User: The target is a WGR domain-containing protein, possibly just one domain of it.

Target sequence: MQLRSDMKAIHQQYTYRPLRWRWAVYHETMYRQGDSYPPKLSTIGTKVCEYQTREEARREVYRLNGWTYREKKV

Starting nanobody, numbered sequentially along the chain: QVQLVESGGGLVQAGDSLTLSCAASGRTSILSAMGWFRQHPGKEREFVASILLLVGLPYYADSVKGRFTISRDDVKNMVYLQMNSLKPEDTAVYYCAASYLDLGLDDEDDVDYWGQGTQVTVSS

The predicted pose of the binder on its target:
Amino acid sequence: MQLRSDMKAIHQQYTYRPLRWRWAVYHETMYRQGDSYPPKLSTIGTKVCEYQTREEARREVYRLNGWTYREKKV
Amino acid sequence: QVQLVESGGGLVQAGDSLTLSCAASGRTSILSAMGWFRQHPGKEREFVASILLLVGLPYYADSVKGRFTISRDDVKNMVYLQMNSLKPEDTAVYYCAASYLDLGLDDEDDVDYWGQGTQVTVSS
């Protein structure tokens, strides 16, 4: 997706998403297009790394964002 | 740390309306989404509604769409759930939830903070 003149970056964070049989970490930027309501949102992300499990990817996302990580029960 | 406190639950009759409130306190600036889950007796928690805090964009479960409205007050760090046309099947413990992720808050596995819950009972 290409940036348009009416798109503004409103948030950036690292996220985790499933990718085939693994879990990928992305650096994502959320854009708002214009000033309409409901807001029109777009996300552009760059893959950073992959992990075998969701929890491994989640831990890395929390570390990269500086969030407090709490282990989830299986 | 973030603390979430629900209020507004109670006993109402079918067709009635009820507003739940959730007050967030502590390190709330890092939160990206807040919302509500509910738990029916003997069942797992299910998503009800959420709102992206930066832009006020709401999301709803199909079972409540058109009847429930989620809203926010950024100054007070409050999130509200207006529940209209209540049905007996809406009877549950309602939990406020919050997350760091800016994706829709529809998966309990992505919830970072939970409230203690407030009982809503809808009699026929």
């Amino acid at each position: 997706m290409q940036l348009r003149s009416d798109m503004k970056a409103i948030h950036q964070q690292y996220t985790y998403r499933p990718l085939r049989w693994r879990w990928a970490v992305y650096h994502e930027t959320m854009y708002r297009q214009g000033d309409s309501y409901p807001p029109k949102l777009s996300t552009i992300g760059t893959k950073v790394c992959e992990y075998q499990t969701r929890e491994e990817a989640r831990r890395e996302v929390y570390r990269l964002n500086g969030w407090t990580y709490r282990e989830k029960k299986v | 740390q973030v603390q979430l406190v629900e209020s507004g639950g109670g006993l109402v009759q079918a067709g009635d309306s009820l507003t739940l409130s959730c007050a967030a306190s502590g390190r709330t600036s890092i939160l990206s989404a807040m919302g509500w889950f509910r738990q029916h007796p003997g069942k797992e928690r299910e998503f009800v509604a959420s709102i992206l805090l930066l832009v006020g964009l709401p999301y709803y479960a199909d079972s409540v769409k058109g009847r429930f409205t989620i809203s926010r007050d950024d100054v007070k760090n409050m999130v509200y759930l207006q529940m209209n046309s209540l049905k007996p099947e809406d009877t549950a413990v309602y939990y406020c939830a919050a997350s760091y992720l800016d994706l829709g808050l529809d998966d309990e596995d992505d919830v970072d903070y939970w409230g203690q819950g407030t009982q809503v009972t809808v009699s026929s």

Reply: Every structure and binding effect discussed here is a computer prediction rather than a measurement.

User: What does L101G do in the binder's CDR3?

Reply: The modelled interaction gets much weaker, so the starting design remains the incumbent. Leu101 rests against the target's Thr15, Tyr16 and Trp67, whereas the glycine variant cannot be placed reliably. Losing a hydrophobic side chain and loosening the backbone could both contribute.

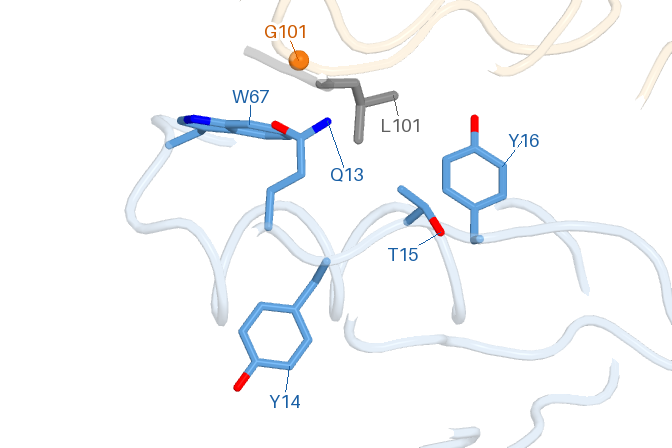
L101G near target Thr15, Tyr16 and Trp67, with the old side chain in gray, the new residue in orange and the target's residues in blue. Throughout, dashed lines are the polar contacts of just the one model drawn; the discussion ignores those that don't recur across predictions.

User: How about Y100E with D102T, on either side of that leucine?

Reply: The pair is computed to be highly unfavorable and is dropped. Binder Tyr100 lies against the target's Tyr62 and Trp67, and binder Asp102 against its His11, Gln13 and Met30. Both make backbone hydrogen bonds to target Gln13. No dependable binding mode emerges for the variant. A charge may suit the aromatic patch poorly, but the two effects cannot be separated.

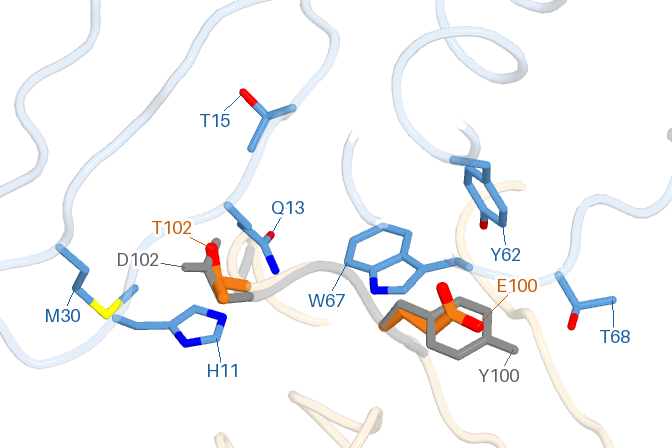
Y100E and D102T overlaid on the earlier pose, near target His11, Gln13, Met30, Tyr62 and Trp67.

User: And L101F together with D109G?

Reply: Predicted affinity is far lower, and the incumbent stays. Phenylalanine puts a bulky ring where binder Leu101 fits, while glycine removes an aspartate that only grazes the target's Arg54, Arg58 and Lys72. The variant's placement is uncertain, and this step cannot tell which mutation is responsible.

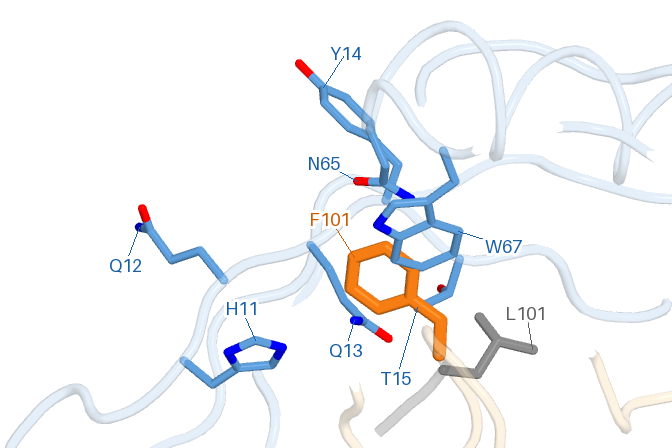
L101F overlaid on the earlier pose, near target Gln13, Tyr14, Thr15 and Trp67.

User: What happens with S99A in CDR3?

Reply: Predicted binding is essentially unchanged, so serine is retained. Neither side chain keeps up any contact with the target, which fits the small consequence of removing the hydroxyl.

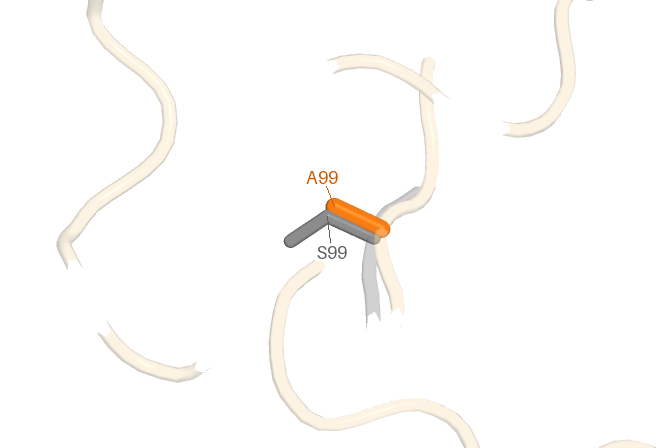
S99A, with no target residue close enough to be drawn.

User: What about L57Q, over in CDR2?

Reply: It is predicted to diminish binding and is not kept. Binder Leu57 leans on Pro39 in a target loop, but glutamine finds no lasting partner. Binder Asp102 also loses its packing against target Gln13. A polar amide is probably a poor match for the nonpolar proline ring.

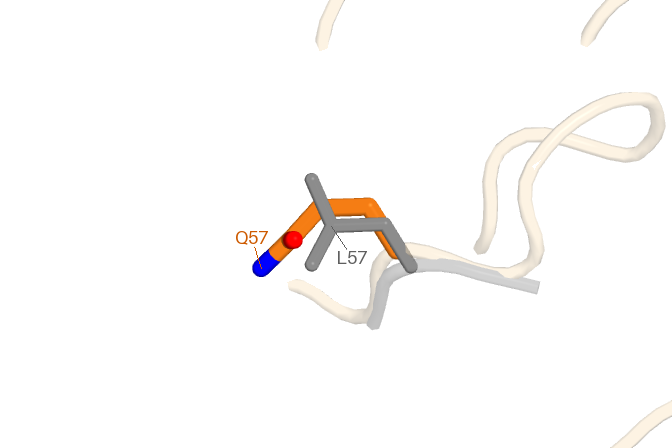
L57Q with the old binder overlaid on the new pose, and no target residue near enough to be drawn.

User: Back in CDR3, how does D109L fare?

Reply: The modelled interaction gets stronger, and this variant becomes the incumbent. Where binder Asp109 only brushes the target's basic residues, leucine settles against Arg54 on a target helix. Arginine has a hydrocarbon stretch beneath its charged tip, and covering that may be worth more than a loosely placed negative charge.

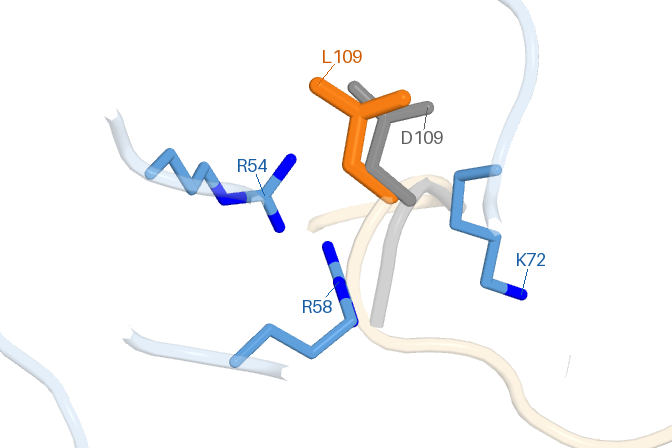
D109L beside target Arg54, Arg58 and Lys72.

User: With Leu109 in place, what does L57I do?

Reply: It is markedly inferior by the score, so leucine stays. In the incumbent, binder Leu57 sits against target Leu41, and isoleucine reaches both Leu41 and Pro39. However, binder Val55 loses its contact with Pro39, and binder Asp112 its backbone hydrogen bond to target Arg70. Branching next to the backbone may shift how the nanobody sits, so hydrophobicity alone seems insufficient.

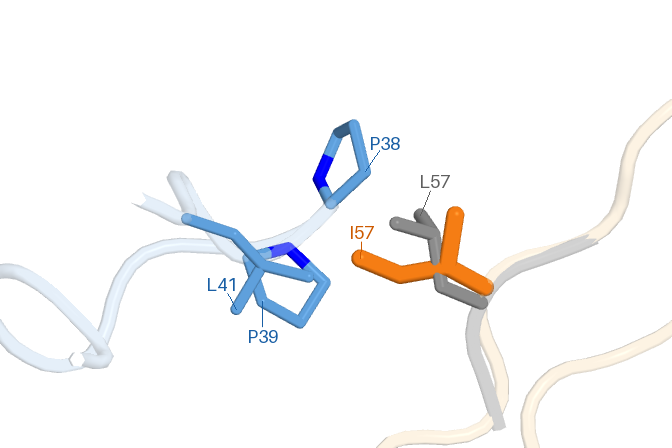
L57I near target Pro38, Pro39 and Leu41.

User: What about L101V?

Reply: Predicted affinity drops steeply, and the mutation is discarded. The incumbent's Leu101 touches the target's Tyr16 and Trp67, while the valine variant has no trustworthy pose. Valine may be too short to span those aromatic rings.

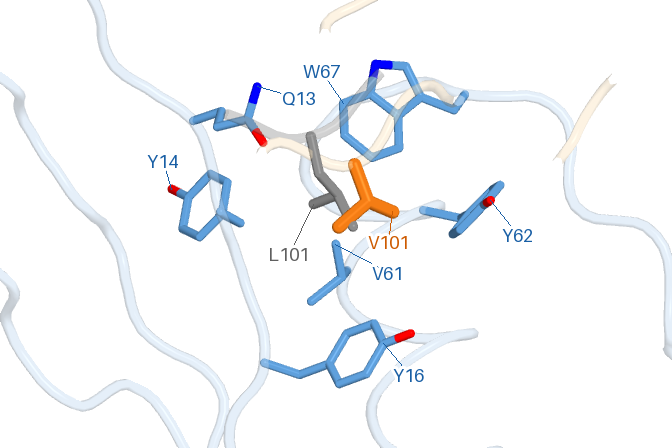
L101V near target Tyr16, Val61, Tyr62 and Trp67.

User: And L101F on its own?

Reply: This is computed to be strongly unfavorable, leaving the incumbent in place. Leucine's contacts with target Tyr16 and Trp67 give way to an unresolved binding mode. Since both smaller and larger residues fare badly, the site appears to select for leucine's shape.

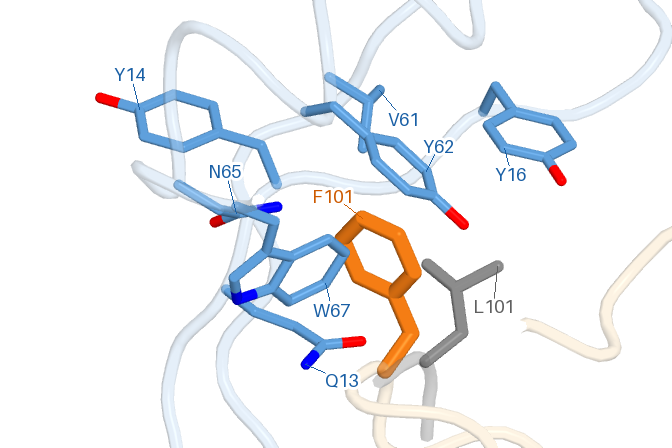
L101F overlaid on the earlier pose, near target Tyr16, Val61, Tyr62 and Trp67.

User: What comes of Y100F?

Reply: The modelled interaction gets weaker, so tyrosine stays. Phenylalanine preserves both the packing with target Tyr62 and Trp67 and the backbone hydrogen bond to target Gln13. The hydroxyl seems to matter, but the contacts do not show why.

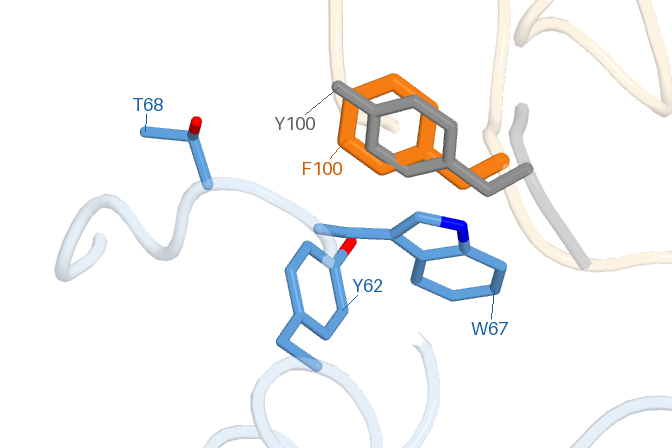
Y100F beside target Tyr62, Trp67 and Thr68.

User: Suppose Y100P is combined with the reversion L109D?

Reply: Together they are predicted to diminish binding, and neither is adopted. Binder Pro100 keeps the backbone bond to target Gln13 and the contact with Trp67, but gives up Tyr62. Binder Asp109 trades leucine's packing for a salt bridge with target Arg54 and a backbone hydrogen bond to Lys72. Elsewhere, binder Asp102 stops resting on target His11, and binder Asp112 loses its backbone bond to target Arg70. The new polar contacts apparently do not offset the losses, though the cost cannot be pinned on either mutation.

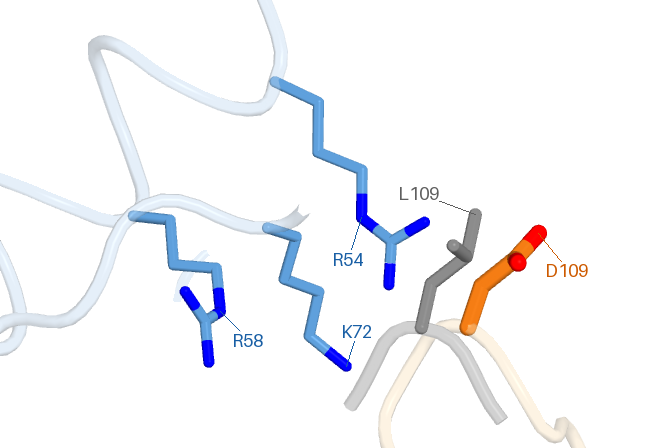
L109D beside target Arg54, Arg58 and Lys72.

User: How does D107F in CDR3 turn out?

Reply: Predicted affinity is much lower, so aspartate is retained. Binder Asp107 has only a glancing contact with target Arg54, yet the phenylalanine variant cannot be positioned with any certainty. That contact hardly explains so large an effect. The aspartate may support the loop's shape or its attraction to this basic surface.

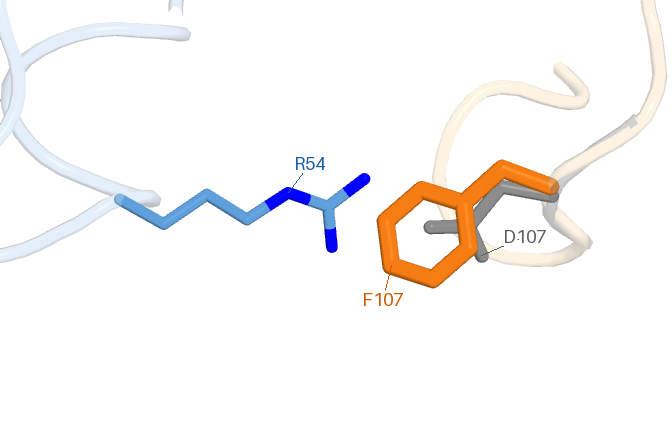
D107F overlaid on the earlier pose, near target Arg54.

User: What about L103Q, in the same loop?

Reply: It is predicted to boost binding, giving a new incumbent with both Leu109 and Gln103. Binder Leu103 skims the target's Thr15, Tyr16 and Arg17, and glutamine stays just as loosely near Thr15 and Arg17. No new contact accounts for the gain, though a polar residue may be more comfortable at the rim of the interface.

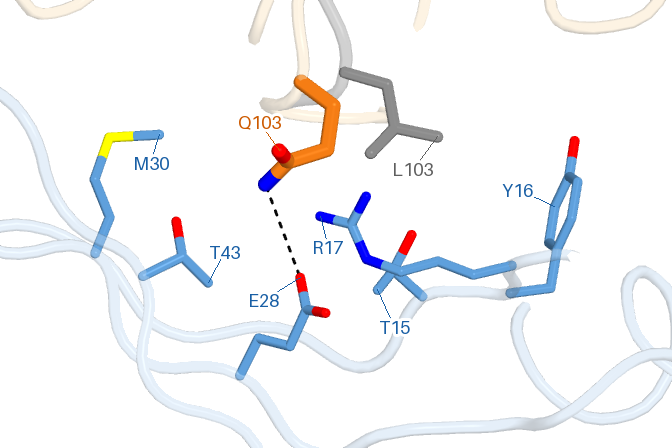
L103Q near target Thr15, Tyr16 and Arg17.

User: What does D102F do to that incumbent?

Reply: The modelled interaction gets far weaker, and the mutation is not kept. Binder Asp102 here hydrogen-bonds to target His11, nestles against His11, Gln13 and Met30, and holds its backbone bond to Gln13, although it sits near the like-charged target Glu28. Phenylalanine would remove that repulsion along with the side-chain hydrogen bond, but the variant has no reliable pose to show how the ring fits.

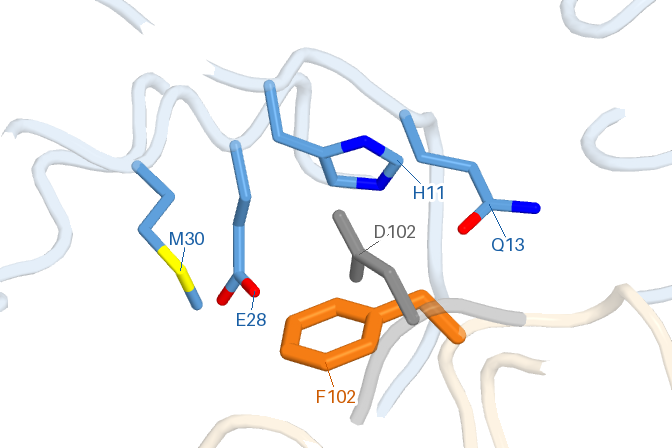
D102F near target His11, Gln13, Glu28 and Met30.

User: And L101V, now that Gln103 is present?

Reply: It is far inferior by the score, so Leu101 stays. This time the contacts can be read: valine still touches target Trp67 but no longer reaches Tyr16. That supports the idea that leucine's length is needed to bridge the two.

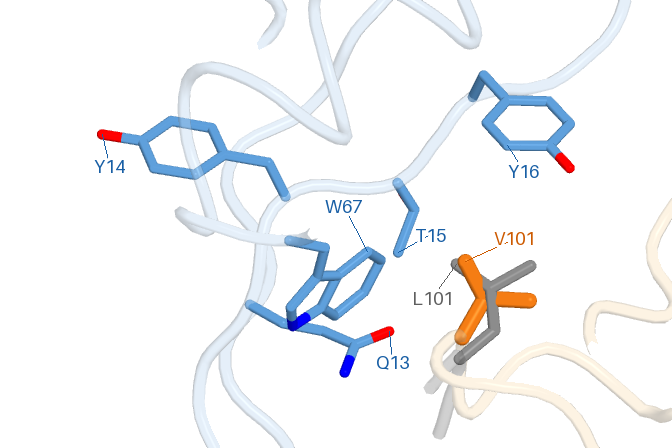
L101V near target Thr15, Tyr16 and Trp67.

User: What if S99A and D102F are made together?

Reply: The combination is computed to be favorable and becomes the incumbent. Binder Ala99, like the serine, has no lasting target contact. Binder Phe102 lies against the target's Ile10, His11, Met30 and Leu41 and keeps the backbone bond to Gln13. Aspartate's hydrogen bond to His11 is gone, as is its charge near Glu28. Binder Leu101 regains target Thr15, while binder Leu54 leaves target His11 and binder Tyr100 loses its backbone bond to Gln13.

Neither mutation earns the credit alone, since S99A is neutral in the starting design and D102F by itself is predicted to be very costly. Alanine may let the loop adjust so that the ring can reach this largely nonpolar patch, but that is an inference.

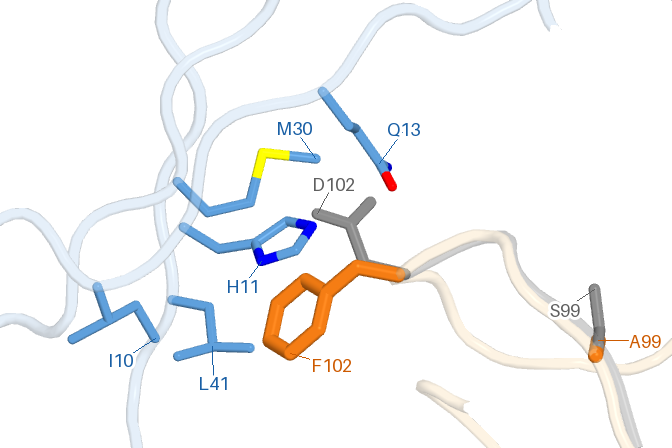
S99A and D102F, with target Ile10, His11, Gln13, Met30 and Leu41 drawn.

User: Which design comes out best overall?

Reply: The one carrying S99A, D102F, L103Q and D109L. Its predicted affinity is far higher than the starting design's, and its interface is modelled with confidence.

Final sequence: QVQLVESGGGLVQAGDSLTLSCAASGRTSILSAMGWFRQHPGKEREFVASILLLVGLPYYADSVKGRFTISRDDVKNMVYLQMNSLKPEDTAVYYCAAAYLFQGLDDELDVDYWGQGTQVTVSS

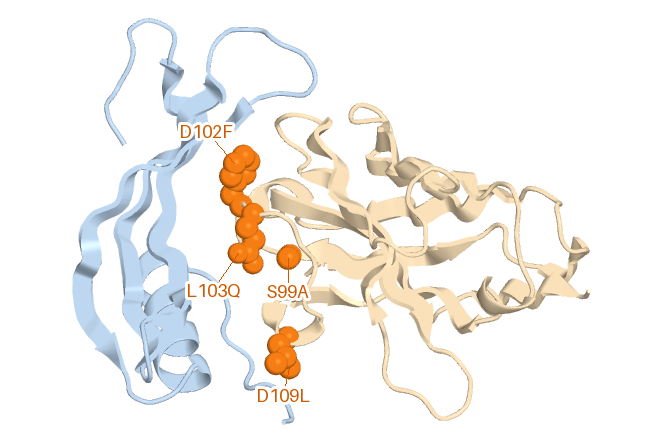
The whole final complex, with the target in pale blue, the binder in pale orange and the side chains that differ from the start as orange spheres.

User: So what does this target want from a binder?

Reply: The predictions favor a closely fitted hydrophobic stretch in CDR3. That means Tyr100 against the target's Tyr62 and Trp67, and Leu101 across its Thr15, Tyr16 and Trp67. Phe102 covers the patch around target Ile10, Met30 and Leu41 and bonds to Gln13 through the backbone, but is favored only alongside Ala99. In CDR2, Leu54, Val55 and Leu57 meet target Ile10, Pro39 and Leu41, respectively.

On the target's basic face, the predictions favor acidic side chains with a leucine among them. Binder Asp107 and Asp110 form salt bridges with target Arg54, and Leu109 lies against it. Asp110 also hydrogen-bonds to target Tyr16, while binder Asp112 pairs with target Arg58 and hydrogen-bonds to Tyr62. Of these aspartates, only Asp107 is probed by a mutation. At the rim, glutamine is preferred to leucine at binder position 103.

The predictions argue against shrinking or enlarging the binder's Leu101, removing the hydroxyl of its Tyr100, placing glutamine or isoleucine at 57, putting phenylalanine at 107, or introducing Phe102 while Ser99 remains.